# Changes to a nanobody modelled against a Nocardioides immunity protein

The target was a contact-dependent growth inhibition system immunity protein from Nocardioides.

Target sequence: MSAFELLGGAYFYQTWSYDYPTPEAVVTHFLDDEPESVVELLTEVDRFIASDLSESQLDDVLDKAGFCYSPRLDGRTNRGWLEVVAAMSARHVLRLPPEHD

Starting nanobody, numbered sequentially along the chain: QVKLQQSGGGLVQPGGSLRLSCAASESVFGLYLMGWYRQAPGNQRELVATIISRRITLYADSVKGRFTISRDNAKNTVYLQMNNLEPGDTAVYYCNLLLLLPTGRVKNYWGQGTQVTVSS

Backbone model:
Amino acid sequence: MSAFELLGGAYFYQTWSYDYPTPEAVVTHFLDDEPESVVELLTEVDRFIASDLSESQLDDVLDKAGFCYSPRLDGRTNRGWLEVVAAMSARHVLRLPPEHD
Amino acid sequence: QVKLQQSGGGLVQPGGSLRLSCAASESVFGLYLMGWYRQAPGNQRELVATIISRRITLYADSVKGRFTISRDNAKNTVYLQMNNLEPGDTAVYYCNLLLLLPTGRVKNYWGQGTQVTVSS
């Protein structure tokens, strides 16, 4: 299970919106709860953002990863939301311990 | 060993502009962030701006709307366009490359620093 699939399947579960006020709150929880997955998540999300995938193809990417959240039904683009996830993940990696520590 | 070659910097009047450049000496494989930190005398080094792709950028609140970071992957180079400079922007600016390792840890590379002085 990749970090992206873990985020989707385990954190964006069917009733996530009753437990969290925003999708960003779910992402924050994931980043704090799964620090060992943050570099992988950033890598995967950056790859999707940089790809030539259409918004419709990105719907499929989210669905297959198990997300019960659709940015497009929330008035956002999939790519735009993934950019928010990447920015949040990047902020988190700036706090990770350096290799030489 | 990646080496970071900085250029730009100098003395400018308040309201002026400068452009910093930072080139990596070789292609870096994998995912990395490139950007700038700055350090004024007596202060800790602080993040100014960093970029992971052409669209994913992070800025310090104090520089948002005035500074723009961009990346030329073909040249392994990042640029910092600094507009509407203020005396508070006076510092040594250090280029940074943060390599994301498969272990989930990170590795930092630093440039030599360049002085930016904003003075009336």
């Amino acid at each position: 299970m990749s970090a992206f699939e873990l985020l989707g399947g385990a954190y964006f579960y069917q009733t996530w919106s009753y437990d969290y006020p925003t999708p960003e709150a779910v992402v924050t929880h994931f980043l704090d709860d799964e620090p060992e997955s943050v570099v992988e998540l950033l890598t995967e999300v950056d790859r999707f953002i940089a790809s030539d995938l259409s918004e419709s193809q990105l719907d499929d990417v989210l669905d297959k990863a198990g997300f019960c959240y659709s940015p497009r039904l929330d008035g956002r683009t999939n790519r735009g939301w993934l950019e928010v996830v990447a920015a949040m993940s990047a902020r988190h990696v700036l706090r990770l311990p350096p290799e030489h520590d | 060993q990646v080496k970071l070659q900085q250029s730009g910097g100098g003395l400018v009047q308040p309201g002026g502009s400068l452009r910093l450049s930072c080139a990596a000496s070789e292609s870096v494989f994998g995912l990395y962030l490139m950007g700038w930190y700055r350090q004024a005398p007596g202060n800790q080094r602080e993040l100014v701006a960093t970029i992971i792709s052409r669209r994913i950028t992070l800025y310090a609140d104090s520089v948002k709307g005035r500074f723009t970071i961009s990346r030329d992957n073909a040249k392994n180079t990042v640029y910092l366009q600094m507009n509407n400079l203020e005396p508070g922007d006076t510092a040594v600016y250090y280029c940074n490359l943060l390599l994301l390792l498969p272990t989930g840890r990170v590795k930092n590379y630093w440039g030599q620093g360049t002085q930016v002085t904003v003075s009336s």

All structures and binding effects were predicted from computer-built interfaces, and none was measured.

## p.Leu33Phe + p.Ile56Phe

Phenylalanine replaced binder Leu33 in CDR1, which rested on target Leu94, and Ile56 in CDR2, which grazed target Asp46, Ile49, Ala86 and Ala87. This mutant was predicted to engage the target less strongly than the starting design, which remained the reference.

Phe33 added target Leu42, Ala90 and Val93, and Phe56 lay against target Ile49, Glu83 and Ala86. However, binder Leu58 lost target Ala87, and binder Leu100 traded target Leu42 for Val39. The rings may have crowded their neighbors.

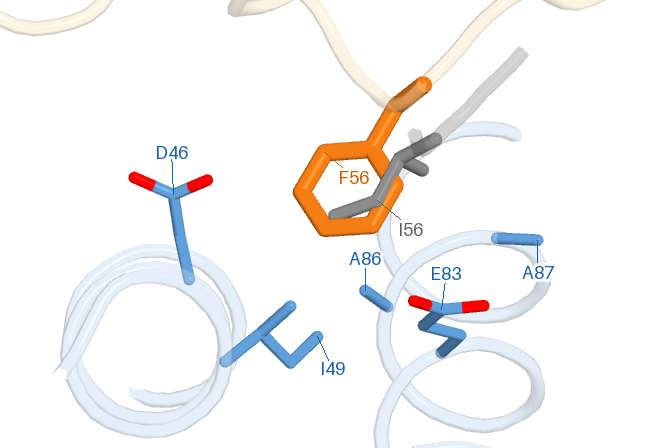
The p.Ile56Phe change near target Ile49, Glu83 and Ala86, with the old side chain gray, the new one orange and target residues blue. In every panel, a dashed line is a polar contact in that particular model; the description keeps to bonds found in a majority of the models.

## p.Ile56Val + p.Leu58Ile + p.Lys107Pro

In CDR2, the loosely touching Ile56 was shortened, and Leu58, on target Ala87, Ala90 and Arg91, became isoleucine. Lys107 in CDR3, which had no steady contact, became proline. The mutant was predicted to bind more avidly than the reference and replaced it.

Val56 settled on target Ala86 and Ala87, while Ile58 kept Ala90 and Arg91. Pro107 stayed clear, and binder Val106 lost its backbone hydrogen bond to target Glu99. Compact branched side chains plausibly suited the alanine-rich helix, although no change was tested alone.

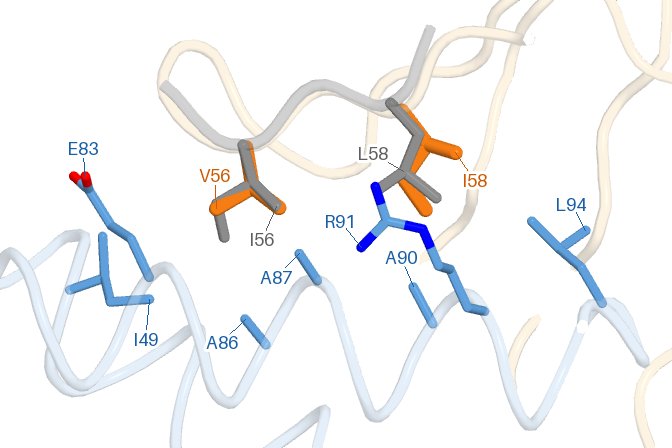
The p.Leu58Ile and p.Ile56Val changes beside target Ala86, Ala87, Ala90 and Arg91.

## p.Ile52Phe + p.Val56Ile + p.Gly104Asn

CDR2's Ile52, on target Leu42, and Val56, on target Ala86 and Ala87, were enlarged, as was CDR3's Gly104, which skimmed target Val39. Modeling suggested that the binder lost affinity, so the reference stood.

Phe52 and Ile56 both reached target Asp46, Asn104 hydrogen-bonded to the target backbone at Pro35 and Val39, and binder Arg105 paired with target Glu99. Yet binder Leu31 left target Leu42. Covering a carboxylate with hydrocarbon may have cost more than the new bonds repaid.

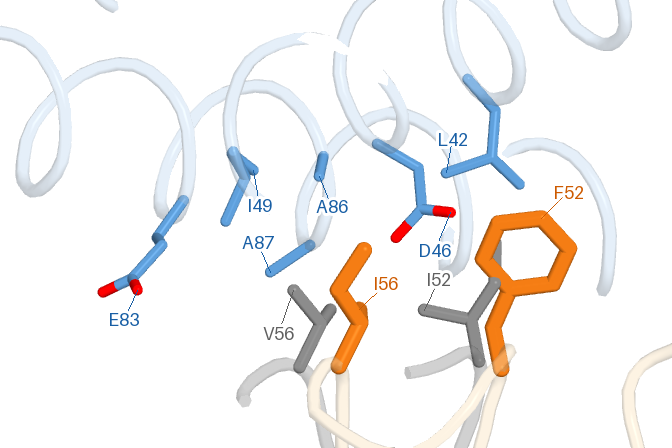
The p.Val56Ile and p.Ile52Phe changes near target Leu42, Asp46, Ala86 and Ala87.

## p.Arg55Lys + p.Leu100Ser + p.Leu101Gly

CDR2's Arg55, which became lysine, had formed a salt bridge with target Glu83 while lying against Ile49 and the like-charged Arg79. Two CDR3 leucines shrank: Leu100, on target Leu42, and Leu101, brushing target Val39. Relative to the reference, the combination was predicted to be highly detrimental to binding and was discarded.

Lys55 only grazed target Glu83, Ser100 only grazed target Val39, and Gly101 had no steady partner. Losing nonpolar cover and a salt bridge together probably explained the drop.

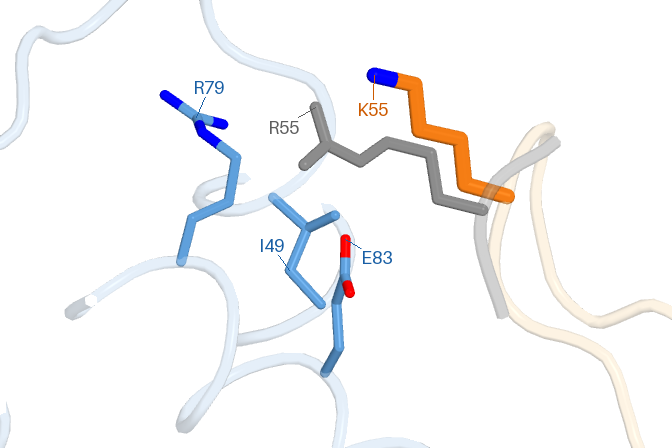
The p.Arg55Lys change near target Ile49, Arg79 and Glu83.

## p.Leu31Tyr + p.Ile52Val + p.Leu100Val + p.Gly104Glu

Three of the replaced binder residues shared target Leu42: Ile52, Leu100 and CDR1's Leu31, which also covered target Thr43 and Asp46. The fourth, Gly104, skimmed target Val39. The mutant showed reduced binding in the model and was set aside.

Tyr31 hydrogen-bonded to target Asp46 but lost Thr43. Val52 kept only light contacts, Val100 moved to target Val39, and Glu104 added little. Thinning the cover over target Leu42 from two sides may have outweighed the hydrogen bond.

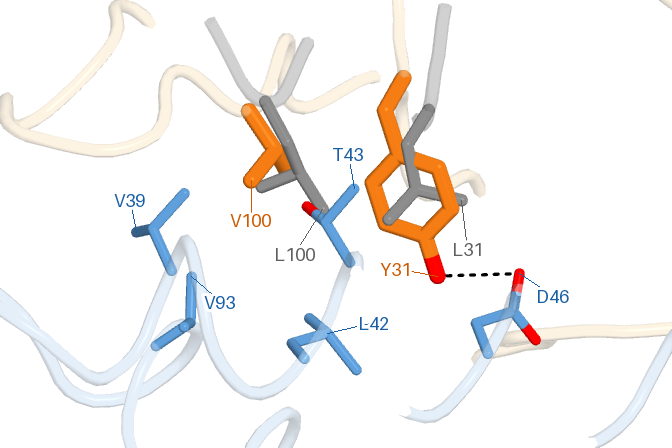
The p.Leu31Tyr and p.Leu100Val changes near target Val39, Leu42, Thr43 and Asp46.

## p.Arg55Lys + p.Ile58Asp

Lysine again replaced binder Arg55, the partner of target Glu83, while aspartate replaced Ile58, on target Ala90 and Arg91. There was reason to expect much weaker binding, and the reference was kept.

Asp58 formed a salt bridge with target Arg91 but left Ala90. Lys55 gave up the bridge to target Glu83, and binder Val56 lost target Ala87. An exposed ion pair, competing with water, was probably a poor substitute for nonpolar packing.

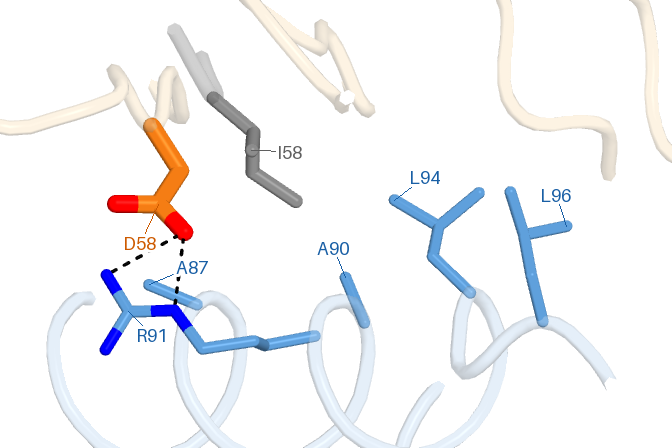
The p.Ile58Asp change beside target Ala90 and Arg91.

## p.Leu33Phe + p.Arg55Val + p.Leu100Ile

These changes replaced binder Leu33, Arg55 and Leu100, whose main target partners were Leu94, Glu83 and Leu42, respectively. The mutant was predicted to engage the target less strongly than the reference and was dropped.

Phe33 again spread across target Leu42, Ala90, Val93 and Leu94, but Val55 and Ile100 made only glancing contacts. Isoleucine branches nearer the backbone than leucine does, which may have spoiled the fit at position 100.

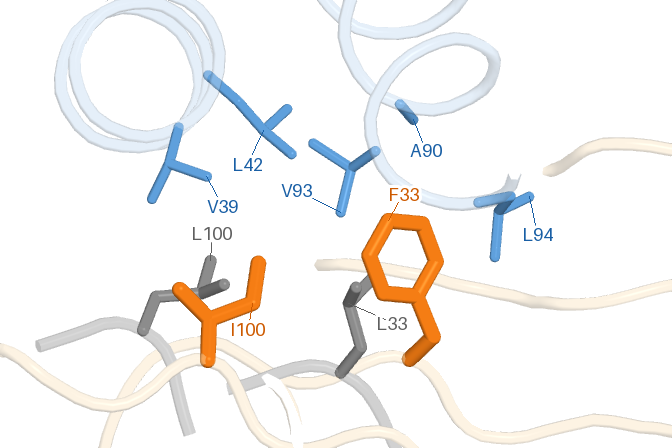
The p.Leu33Phe and p.Leu100Ile changes among target Val39, Leu42, Ala90, Val93 and Leu94.

## p.Ser53Arg + p.Val106Ile

Arginine replaced CDR2's Ser53, which hydrogen-bonded to target Asp46, and isoleucine replaced CDR3's Val106, which brushed target Val39 and Val93. The mutant was expected to bind less avidly than the reference and was not adopted.

Arg53 formed a salt bridge with target Asp46 and reached Ala50, while Ile106 sat more firmly on both target valines. These apparent gains did not explain the result.

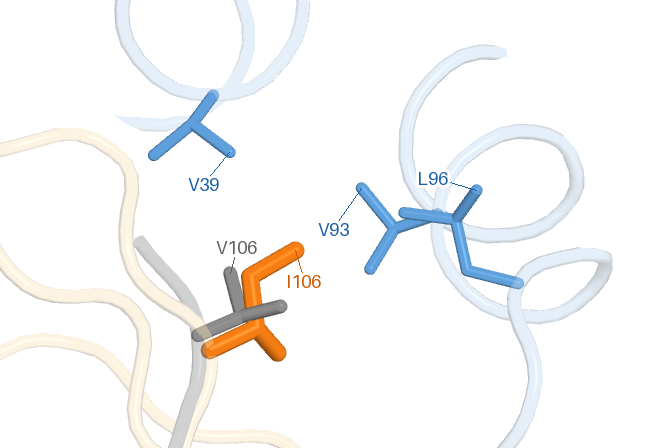
The p.Val106Ile change near target Val39, Val93 and Leu96.

## p.Ser53Arg + p.Arg55Gly + p.Val106Ile + p.Asn108Ser

The same two changes were joined by glycine for binder Arg55, which lay by target Glu83 and Arg79, and serine for CDR3's Asn108, which had no steady contact. Modeling suggested that the binder gained affinity, and this mutant became the reference.

Arg53 bridged to target Asp46 and lay along Ile49 and Ala50. Gly55 and Ile106 touched the target lightly, and Ser108 stayed clear. Comparison with the preceding mutant pointed to p.Arg55Gly, p.Asn108Ser or both. Glycine sacrificed a salt bridge but may have eased repulsion from target Arg79 and made room for binder Arg53.

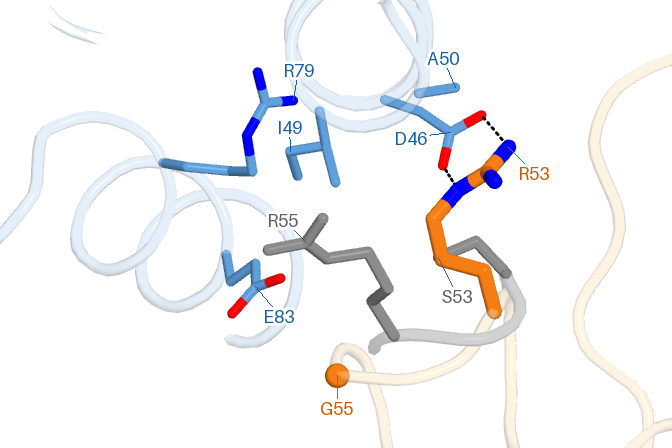
The p.Ser53Arg and p.Arg55Gly changes near target Asp46, Ile49, Ala50, Arg79 and Glu83.

## p.Ile52Val + p.Arg53Thr + p.Gly55Lys

Within CDR2, Ile52, on target Leu42, and Arg53, paired with target Asp46, were shortened. Gly55, skimming target Glu83, became lysine. Relative to the reference, the set was predicted to be detrimental to binding and was not kept.

Val52 contacted target Leu42 and Ala90. Thr53 still met target Asp46, but without a salt bridge or any reach to Ile49 and Ala50. Lys55 only brushed target Glu83, so it apparently offered no compensation.

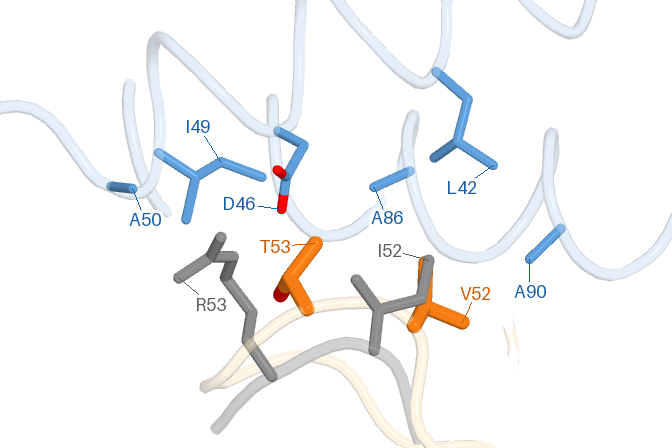
The p.Ile52Val and p.Arg53Thr changes near target Leu42, Asp46, Ile49 and Ala50.

## p.Ile52Phe + p.Arg53Pro + p.Gly55Asp + p.Thr57Asn

The same three binder residues, facing target Leu42, Asp46 and Glu83, were replaced along with CDR2's Thr57, which grazed target Ala87. The mutant showed greatly reduced binding in the model, leaving the reference in place.

Phe52 reached target Leu42 and Asp46, but Pro53, Asp55 and Asn57 made no steady contact, and binder Val56 left target Glu83 and Ala86. Proline may have distorted the loop, and aspartate may have been repelled by target Glu83.

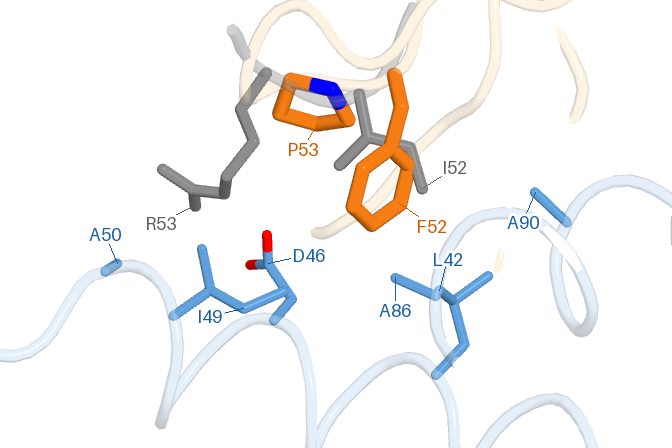
The p.Ile52Phe and p.Arg53Pro changes near target Leu42, Asp46, Ile49 and Ala50.

## p.Phe29Ser + p.Ile52Val + p.Gly55Arg + p.Pro107Leu

Binder Ile52, on target Leu42, was trimmed, and Gly55, near target Glu83, reverted to arginine. The other replaced residues, CDR1's Phe29 and CDR3's Pro107, had no steady contacts. There was reason to expect weaker binding, so the reference stayed.

Val52 lost target Leu42, Ser29 stayed clear, and Leu107 brushed target Glu99. Arg55 regained its bridge to target Glu83 but also its closeness to Arg79. As in the eighth mutant, having arginines at both 53 and 55 may have been unfavorable.

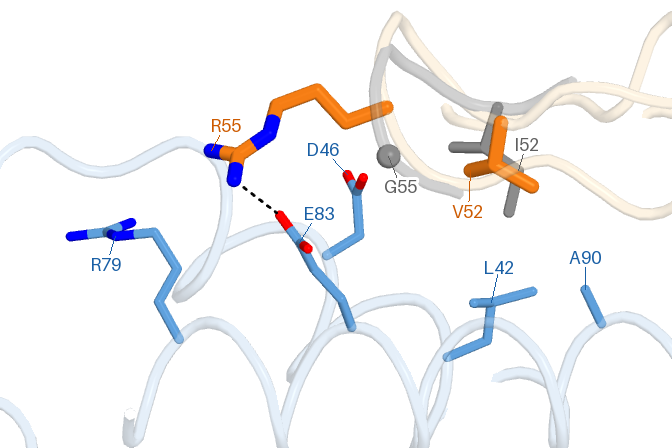
The p.Gly55Arg and p.Ile52Val changes near target Leu42, Arg79 and Glu83.

## p.Leu33Tyr + p.Ile52Thr + p.Thr57Pro + p.Ile106Val

Hydroxyl-bearing side chains replaced binder Leu33, on target Ala90 and Leu94, and Ile52, on target Leu42. Thr57 and Ile106, lightly touching target Ala87 and Val39/Val93, respectively, also changed. The mutant was predicted to engage the target far less strongly than the reference and was rejected.

The nanobody shifted on the target. Tyr33 hydrogen-bonded to target Asp46 and Thr52 to target Glu83, Val106 met target Val39, and Pro57 lost contact. Binder Leu31 left target Leu42 and Thr43. The hydroxyls may have found partners at the expense of the original packing.

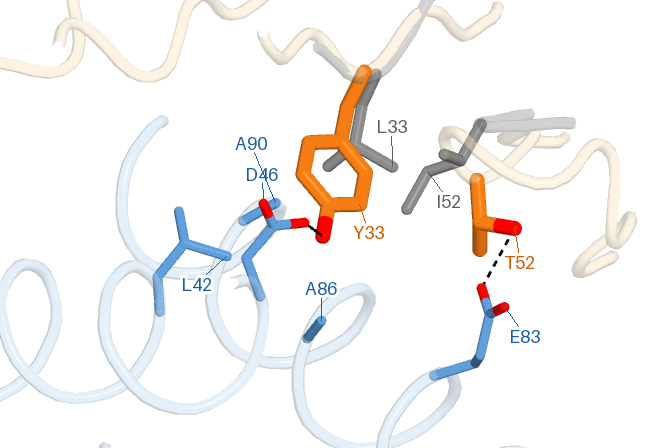
The p.Leu33Tyr and p.Ile52Thr changes near target Asp46, Glu83 and Ala90, with the old binder laid onto the new pose.

## p.Gly55Ser + p.Ile58Tyr

Serine replaced binder Gly55, which skimmed target Glu83, and tyrosine replaced Ile58, which covered target Ala90, Arg91 and Leu94. The mutant was expected to bind far less avidly than the reference and was not retained.

Tyr58 kept only target Arg91, Ser55 had no steady partner, and binder Val56 came away from target Glu83, Ala86 and Ala87. The bulky ring may have lifted CDR2 off the helix.

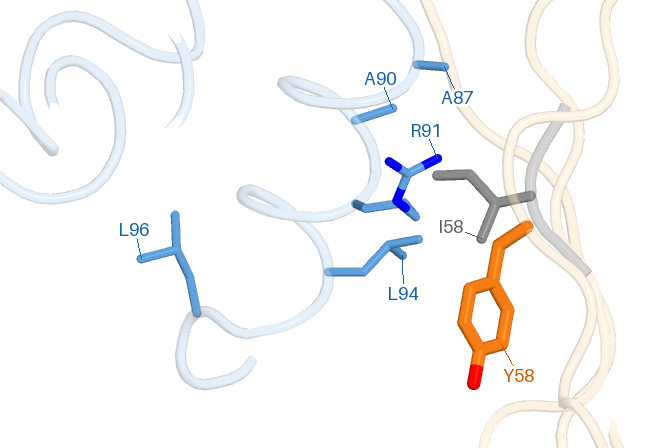
The p.Ile58Tyr change beside target Ala87, Ala90, Arg91 and Leu94.

## p.Tyr32Thr + p.Ile52Val

Threonine replaced CDR1's Tyr32, which had no steady contact, and valine replaced binder Ile52, on target Leu42. Modeling suggested a gain in affinity, and the mutant became the reference.

Thr32 stayed clear and Val52 only grazed target Asp46 and Ala90, but binder Thr50 now met target Leu94 and binder Ile106 settled on target Val39. The benefit was probably indirect, perhaps from closer seating. Val52 had also appeared in three mutants predicted to be weaker, so it could not be credited alone.

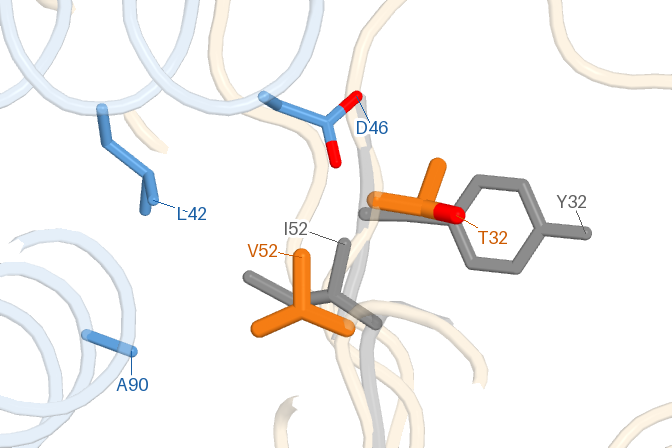
The p.Ile52Val and p.Tyr32Thr changes, with target Leu42, Asp46 and Ala90.

## p.Leu33Tyr + p.Leu98Met + p.Leu100Ile

Three binder leucines were replaced: Leu33, on target Ala90, Val93 and Leu94; CDR3's Leu98, brushing target Val93 and Leu94; and Leu100, on target Val39 and Leu42. Relative to the reference, this was predicted to be highly detrimental to binding and was discarded.

The nanobody shifted again. Met98 met target Leu94, but Tyr33 kept only target Ala90, Ile100 kept only target Leu42, and several CDR2 contacts disappeared. Both Tyr33 mutants had moved, suggesting that a large polar ring fitted this nonpolar site poorly.

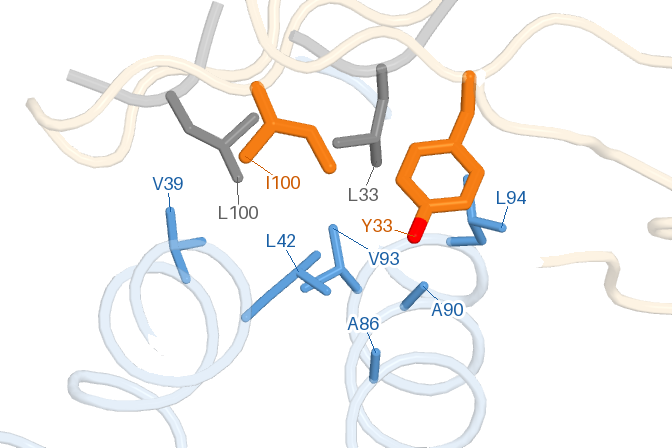
The p.Leu33Tyr and p.Leu100Ile changes among target Val39, Leu42, Ala90, Val93 and Leu94.

## p.Arg54His + p.Ile58Asp + p.Gly104Tyr

These changes replaced CDR2's Arg54, grazing target Glu83, along with binder Ile58, on target Ala90 and Arg91, and Gly104, skimming target Val39. The mutant showed greatly reduced binding in the model, and the reference stood.

His54 took over target Asp46 and Ala50, while binder Arg53 lost its salt bridge and packing. Tyr104 made no steady contact. Asp58 again paired with target Arg91 and abandoned Ala90, supporting the inference that this position needed a nonpolar side chain.

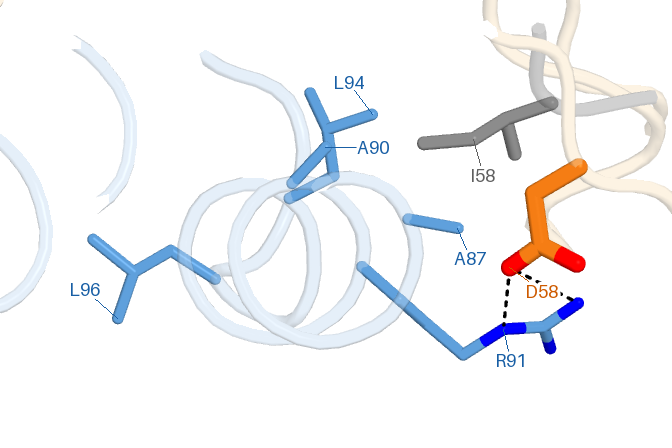
The p.Ile58Asp change near target Ala87, Ala90 and Arg91.

## p.Arg53Gly + p.Arg54Asp + p.Gly55Arg

Glycine replaced binder Arg53, which engaged target Asp46, Ile49 and Ala50. Arg54 and Gly55, both grazing target Glu83, became aspartate and arginine. There was reason to expect binding neither much stronger nor much weaker, and the reference was kept.

Gly53 only brushed target Asp46, and Asp54 had no steady partner. Arg55 hydrogen-bonded to the backbone of target Ile49, though still near Arg79, and binder Val52 reached target Leu42. These gains may have offset the losses, suggesting that the salt bridge from position 53 was replaceable.

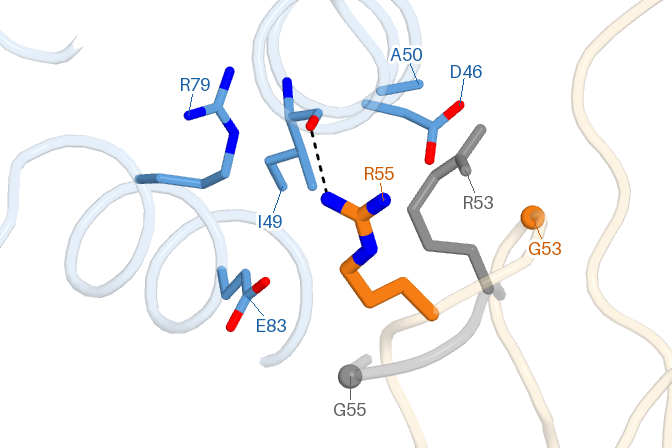
The p.Arg53Gly and p.Gly55Arg changes near target Asp46, Ile49, Ala50 and Arg79.

## The resulting design and the target's preferences

The best design was the fifteenth mutant, with a confidently modelled interface and far better predicted binding than the start. It carried p.Tyr32Thr + p.Ile52Val + p.Ser53Arg + p.Arg55Gly + p.Ile56Val + p.Leu58Ile + p.Val106Ile + p.Lys107Pro + p.Asn108Ser.

Its sequence: QVKLQQSGGGLVQPGGSLRLSCAASESVFGLTLMGWYRQAPGNQRELVATIVRRGVTIYADSVKGRFTISRDNAKNTVYLQMNNLEPGDTAVYYCNLLLLLPTGRIPSYWGQGTQVTVSS

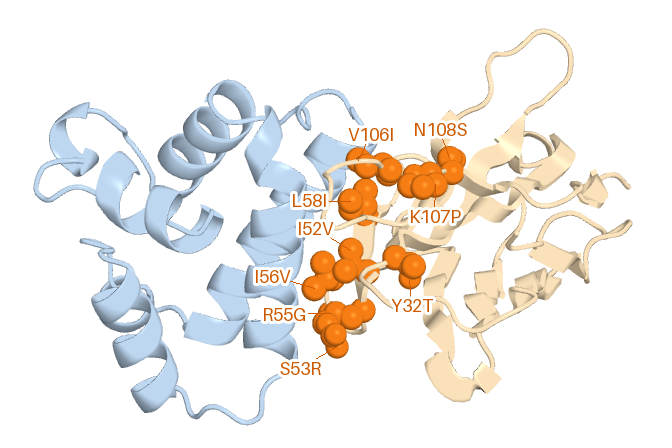
The whole final complex, with the target pale blue, the binder pale orange and side chains that differ from the start as orange spheres.

The predictions favored compact, mostly aliphatic side chains against the target's helices. Binder Leu31, Leu100 and Ile106 covered the patch of target Val39, Leu42 and Thr43. Binder Leu33, Thr50, Val56 and Ile58 covered the stretch from target Glu83 to Leu94, where alanines left a shallow nonpolar surface. At the edge, the models favored arginine at binder position 53, paired with target Asp46, together with glycine at 55, although the reverse arrangement with Asp54 fared similarly.

Since changes always came in groups, the warnings were inferences. The predictions disfavored aromatic rings at binder positions 33, 52, 56 and 58, aspartate at 58, replacement of Leu100, and arginines at both 53 and 55. New hydrogen bonds and salt bridges seldom appeared to repay the loss of close nonpolar packing.